# Minibinder variants against a Streptomyces ricin B lectin domain protein

The target is a ricin B lectin domain-containing protein from Streptomyces.

Target sequence: MARIIRAALAMAGSVAALAGGMTTAHAADTAPLSAAPAAETVVQLQVAGSGKCLDIPGASKADGKRAQQYTCNGTNAQQWRTVPVDKSAFELRSVASGKCLEVRRESTEVRAEVGQWGCKGLKHQRWQFVLVDPVEKLFQLRPTHVKDRCLDIPGGKKDNGVLAQQWYCNQTPAQLWRITPVSPAK

Starting minibinder: MLPETFDELFARFEAFLSPEDARDFRRYMIRFYNKYLGEPYDGARRLDSTIRFHFKIAALQWIRDR

This is the structural model for those sequences.
Amino acid sequence: MARIIRAALAMAGSVAALAGGMTTAHAADTAPLSAAPAAETVVQLQVAGSGKCLDIPGASKADGKRAQQYTCNGTNAQQWRTVPVDKSAFELRSVASGKCLEVRRESTEVRAEVGQWGCKGLKHQRWQFVLVDPVEKLFQLRPTHVKDRCLDIPGGKKDNGVLAQQWYCNQTPAQLWRITPVSPAK
Amino acid sequence: MLPETFDELFARFEAFLSPEDARDFRRYMIRFYNKYLGEPYDGARRLDSTIRFHFKIAALQWIRDR
């Protein structure tokens, strides 16, 4: 059942696996997607509509702090550790707090709040990245507890401090994101 | 150390797939490459960190959806 590979491709940095040349032959083996993500990539998430970054105000460590857009400034309030889980989903852990980006209270509704909370290993704290514009390299960020919901900046507003939400996936610039690896925060 | 090439990246995923799935995976990833880069496939081209991360996402998506 190769379709369900647990791609220890980890992904990662296990590339040093020694074995350099063996990679093509007997590919029937399974490997976990979540194995050893030694290269958990830290990213900036920039929304296309405003050019601003997903941000935890004040680099807060509090549960329930809502995520906002804010002028990209390279701080750990705007850096997210992508932690692979399951098949193709990621946790997005704030570098500042170690907490998981989530849809508040597992809500399935539009306008639901998006903020940080202690990581629980649950689907409303897991995100799929879906590339929808390969030319501009723009992704949807979809929470995994619900279908047809995307991380969104309400009304396509451009101001600092606009709070992020869960919304219908509509492929507008208000919910399309550039995902850019950055150096790990210090 | 030289950055990984596209062939090297794809081979790491293919190592965990059946021969039939690996063939389908490679074909999909080459089509993704053509759209993403706007160029004919060059498996010897080396990855930068952004491209590598984006191609990892695409590969995981294909595996999940199969």

All structures and changes in binding described here come from computational prediction, and none has been measured.

## Helix 3 beside target Pro181 and Phe139

The first step, Ser49Glu in binder helix 3, makes the modelled interaction stronger. Serine only grazes target Pro181, whereas glutamate packs against it as the pose shifts. The longer side chain probably lays its methylenes on the proline ring while leaving its charge in water. This variant becomes the baseline, the best design so far, on which the next step is built.

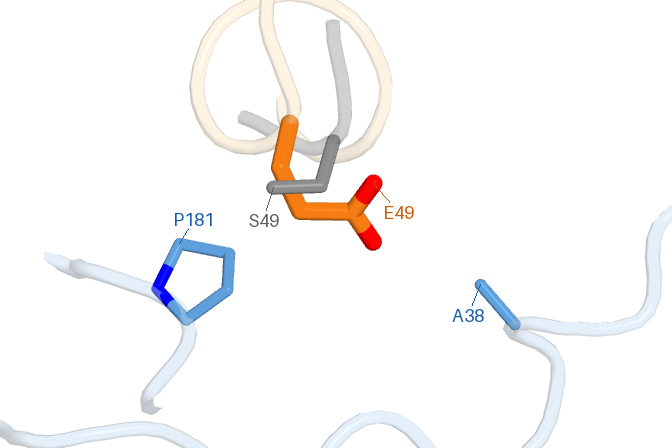
Ser49Glu near target Ala38 and Pro181, with the old side chain gray, the new one orange and target residues blue. Each close-up shows one of several predicted models, with close polar atoms joined by dashes; the description keeps to bonds found in a majority of the models.

Glu49Phe, at the same position, is predicted to weaken binding greatly. The ring keeps the Pro181 contact and adds target Thr41, but the binder moves and its Ile57 leaves target Phe90. A rigid aromatic group may fit here only by unsettling the rest of the helix. Glu49 stays.

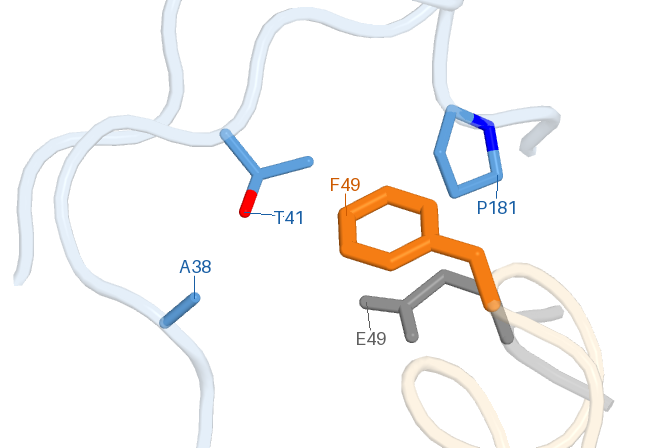
Glu49Phe with target Ala38, Thr41 and Pro181.

With Ser18Glu and His54Trp together, the modelled interaction gets much weaker, and the binder cannot be placed reliably. In the baseline, loop residue Ser18 has no lasting contact, while His54 in helix 3 rests on target Phe139 and hydrogen bonds to the Ile179 backbone. That makes the histidine's loss the likelier cause, though the pair does not isolate it. Neither substitution is kept.

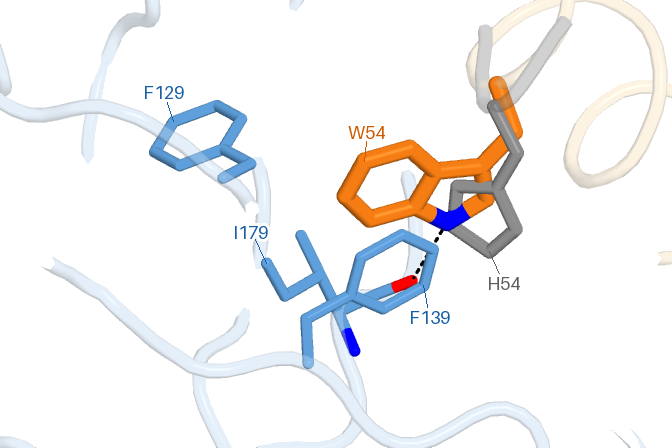
His54Trp beside target Phe129, Phe139 and Ile179.

## Helix 1, helix 3 and the binder's C-terminus

The next step pairs Phe16Gln with Arg66Lys and is predicted to strengthen binding. In helix 1, Phe16 lies against target Ile5, Ala31 and Pro32; in the shifted pose, Gln16 meets target Leu33, which binder Leu60 gives up. At the C-terminus, Arg66 sits near target Arg3, whereas Lys66 has no regular partner. Less repulsion between positive charges could help, as could a more flexible residue at 16, but their effects cannot be separated. Both enter the baseline.

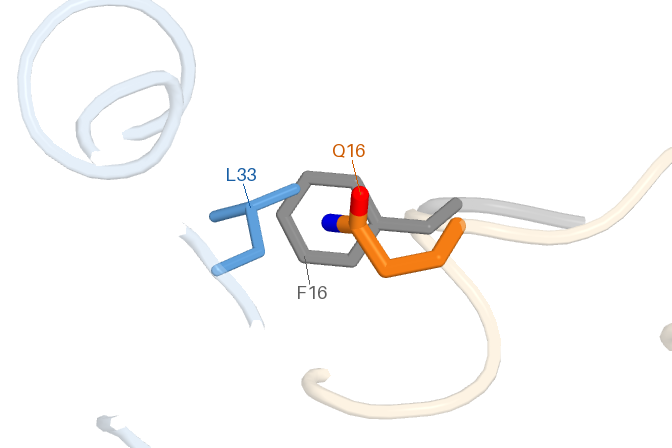
Phe16Gln near target Leu33, with the old binder laid onto the new pose.

His54Asp, on its own, makes the modelled interaction far weaker and leaves no dependable pose. Aspartate has no ring to set against target Phe139 and, when ionized, no side-chain hydrogen to donate, so it probably also fails to reproduce the bond to the Ile179 backbone. This time the loss belongs to position 54 alone, and the baseline keeps its histidine.

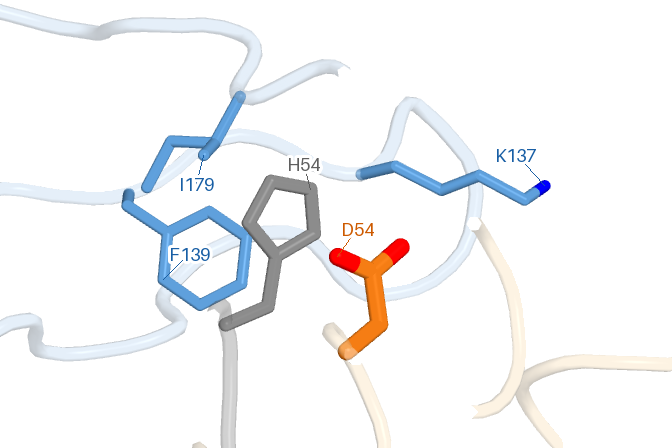
His54Asp with target Lys137, Phe139 and Ile179.

Near the end of helix 3, Arg64Val is predicted to weaken binding sharply. Arginine lies along the target loop at Lys87 and Ser88, while valine only brushes Ile4 and Ser88. The pose changes, and binder Phe53 and Ile57 both lose target Phe90. A short, branched side chain seems to lack the reach and polarity that suit this spot. Arg64 is retained.

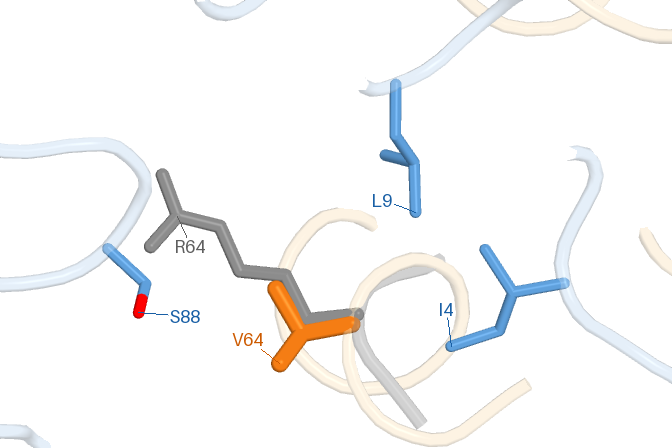
Arg64Val with target Ile4, Leu9 and Ser88, the old binder superposed on the new pose.

## The target's strands and loop from Phe129 to Phe139

When Phe32Ile is combined with Gln61Asn, the modelled interaction gets stronger. In helix 2, residue 32 trades packing on target Leu131 for Pro134. In helix 3, Gln61 scarcely reaches target Ser88, but Asn61 hydrogen bonds to the backbone of Phe129 and Leu131. An amide can both donate and accept, which suits a strand's exposed backbone and may explain the gain, although neither substitution is tested alone. Both are carried forward.

The pose shifts here too, parting binder Lys56 from target Pro37 and binder Ile57 from target Phe90. Losing the Phe90 contact is therefore unlikely to explain the earlier setbacks by itself.

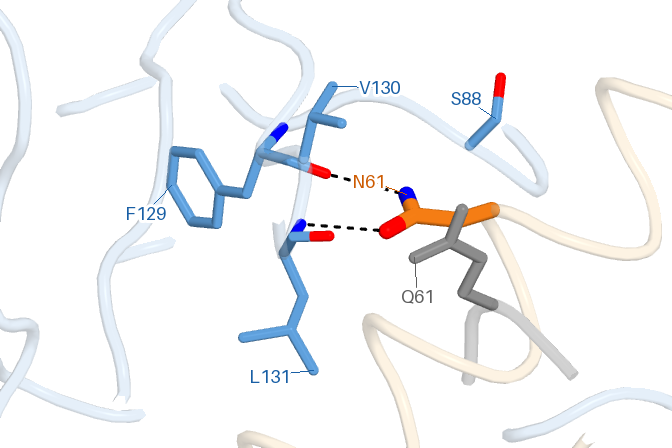
Gln61Asn among target Ser88, Phe129, Val130 and Leu131.

Leu9Ile with His54Trp is predicted to weaken binding severely, and no reliable complex emerges. Leu9 in helix 1 has no consistent target contact, so suspicion again falls on position 54. The larger indole probably cannot sit on target Phe139 while preserving histidine's hydrogen bond to Ile179. The baseline is unchanged.

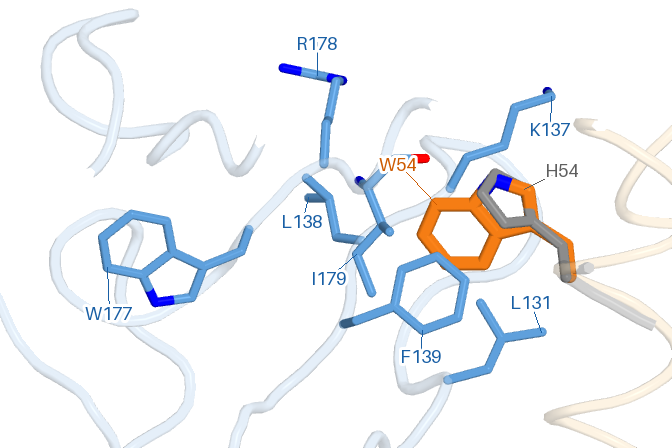
His54Trp laid onto the earlier pose, with target residues including Lys137, Phe139, Trp177 and Ile179.

## Helix 1 and the contacts at target Lys137 and Pro181

Glu8Tyr in helix 1 weakens the modelled interaction. Neither side chain holds a steady contact with the target, so the local contacts do not explain it. The binder does shift, and its Phe53 loses target Thr82 and Phe129, which suggests an indirect effect. Glu8 remains.

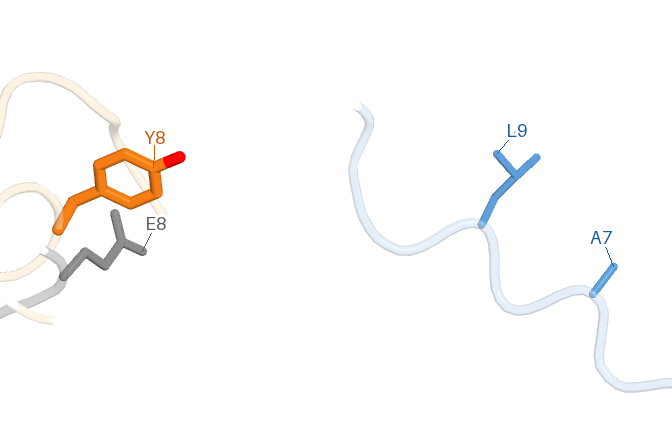
Glu8Tyr with target Ala7 and Leu9.

After Arg12Met and Tyr36Ala, predicted binding is much weaker and the binder's placement becomes uncertain. Arg12 in helix 1 only skims target Leu33, but Tyr36 in helix 2 packs against target Lys137 and makes a backbone hydrogen bond with it. Alanine keeps a backbone but lacks the ring that can lie along the lysine's aliphatic stem, plausibly the larger loss. The pair is dropped.

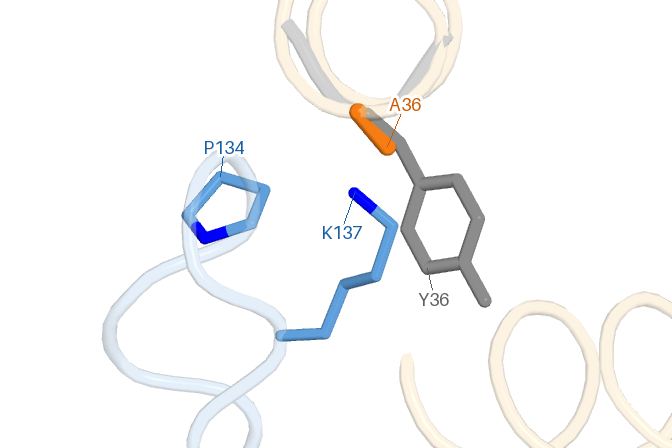
Tyr36Ala placed on the earlier pose beside target Pro134 and Lys137.

Gln16Leu plus Thr50Trp makes the modelled interaction far weaker, with no trustworthy pose. In the current baseline, Gln16 has only a glancing contact with target Thr30, while Thr50 in helix 3 sits against Pro181. Tryptophan may be too bulky for the threonine's place, though a contribution from Leu16 cannot be excluded. Neither is adopted.

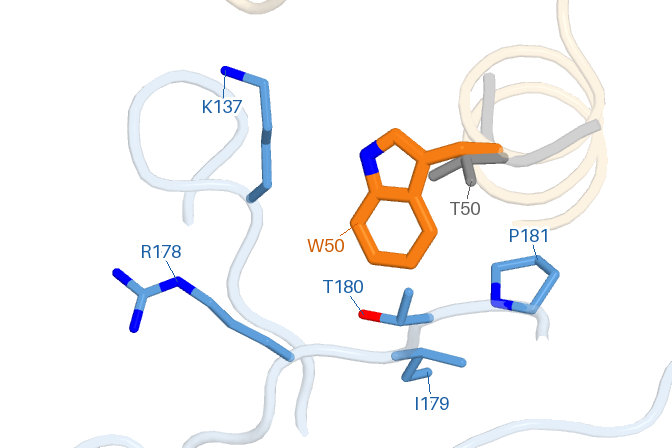
Thr50Trp laid onto the earlier pose, near target Lys137 and Arg178 through Pro181.

## The contact faces of helices 2 and 3

Phe53Trp and Arg64His together are predicted to weaken binding. Phe53 covers a strand surface formed by target Thr41, Val43, Thr82, Phe129 and Ile179. Tryptophan loses Val43 and Thr82 and picks up Pro181, as though the larger ring sits off centre. Arg64 by now only grazes target Gln128, Phe129 and Val130, whereas His64 packs against Ser88 and Gln128 and hydrogen bonds to the latter. Binder Ile57 also regains target Phe90 in the altered pose. These additions apparently fail to offset a poorer fit at 53, and the baseline stands.

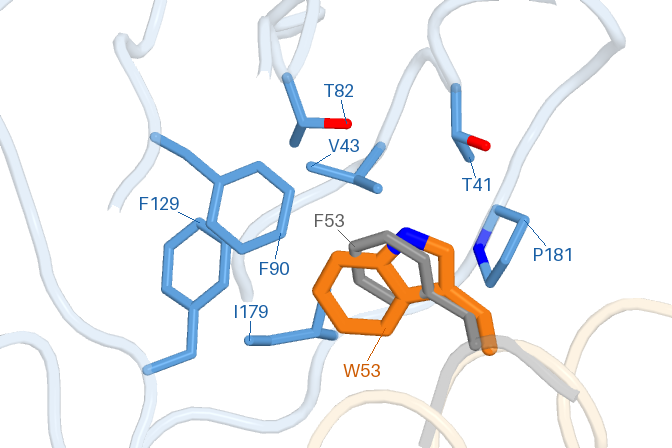
Phe53Trp among target Thr41, Val43, Thr82, Phe90, Phe129, Ile179 and Pro181.

With Glu49Asp and Lys56Gly, both in helix 3, the modelled interaction gets weaker. Aspartate, a methylene shorter, hardly reaches target Pro181, much like the starting serine. Residue 56 has no stable contact before or after, but glycine could loosen the helix. Either substitution may be responsible, and although the shifted pose brings binder Tyr36 onto target Pro134, both are set aside.

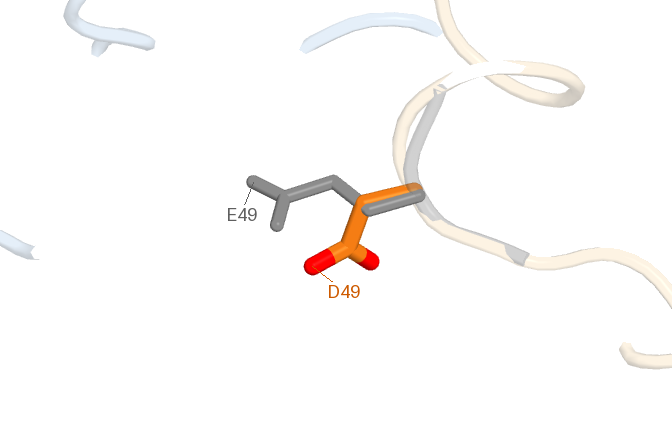
Glu49Asp, with the old binder laid onto the new pose.

Met1Glu with Tyr36Asp is predicted to weaken binding greatly, leaving the complex poorly defined. The N-terminal Met1 has no persistent target contact, which points toward position 36. Aspartate might look like a partner for target Lys137, but the outcome suggests that an opposite charge cannot replace the tyrosine's packing. The baseline keeps both residues.

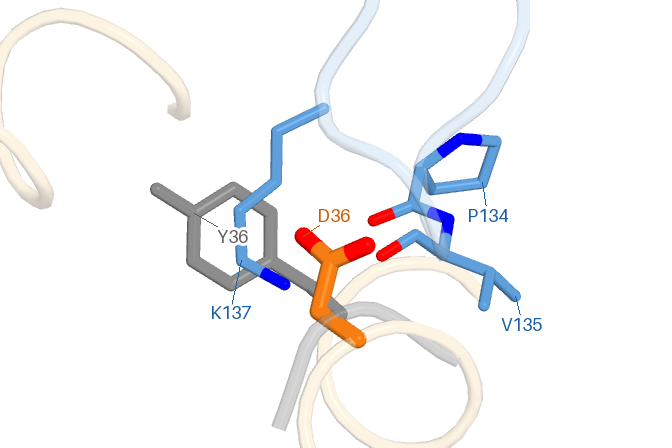
Tyr36Asp superposed on the earlier pose, with target Pro134, Val135 and Lys137.

Glu49Ile and Arg64Leu make the modelled interaction much weaker, and the binder finds no convincing position. They replace the glutamate on target Pro181 and the arginine lightly touching Gln128 through Val130. Those modest contacts do not readily explain so large a loss; perhaps both sites are partly exposed and suit polar groups. Neither substitution is carried forward.

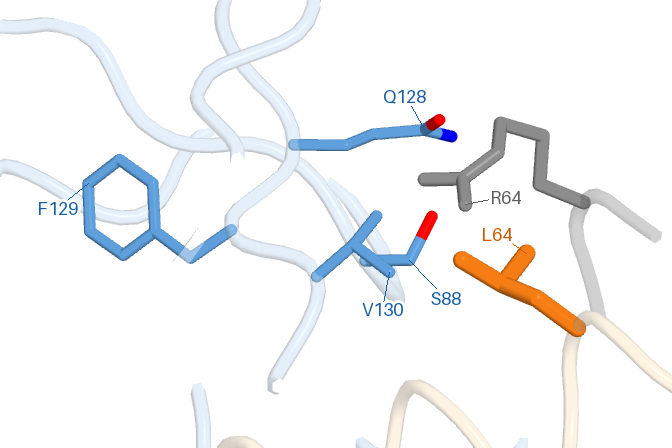
Arg64Leu near target Ser88, Gln128, Phe129 and Val130.

## The whole interface

The best design in the series carries Phe16Gln, Phe32Ile, Ser49Glu, Gln61Asn and Arg66Lys. Its predicted binding is far stronger than that of the start, and its interface is modelled with confidence.

Its sequence: MLPETFDELFARFEAQLSPEDARDFRRYMIRIYNKYLGEPYDGARRLDETIRFHFKIAALNWIRDK

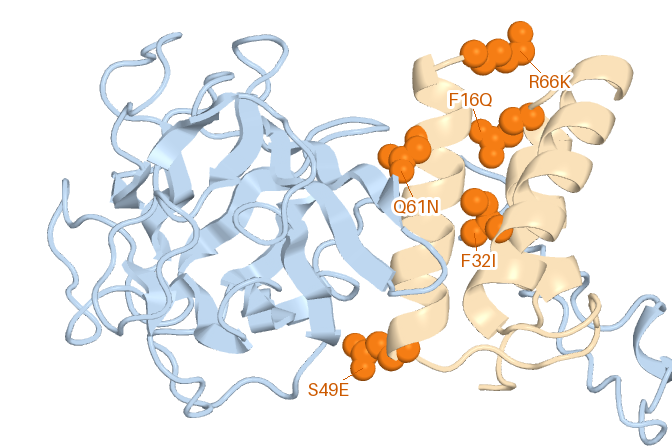
The final complex, with the target pale blue, the binder pale orange and side chains that differ from the start as orange spheres.

The predictions favor a binder that lays helix 3 across the target's strands. At its centre they favor a phenylalanine-sized ring at 53 for the patch around target Val43, Thr82 and Phe129, and histidine at 54 for Phe139 and the Ile179 backbone. Binder Ile57, never varied, adds hydrophobic packing on target Phe129 and Phe139. On one side, the long, polar Glu49 and compact Thr50 meet target Pro181; on the other, the short amide of Asn61 bonds to the target's strand backbone. Helix 2 supplies the aromatic Tyr36 against target Lys137, with Ile32 and Lys35 on Pro134.

Single substitutions argue against phenylalanine at binder position 49, aspartate at 54, valine at 64 and tyrosine at 8. Paired substitutions argue, less directly, against tryptophan at 50, 53 or 54, removing the ring at 36, shortening Glu49 and placing glycine within helix 3. Overall, the predictions favor closely fitted side chains in the centre and polar ones with enough reach at 49 and 64.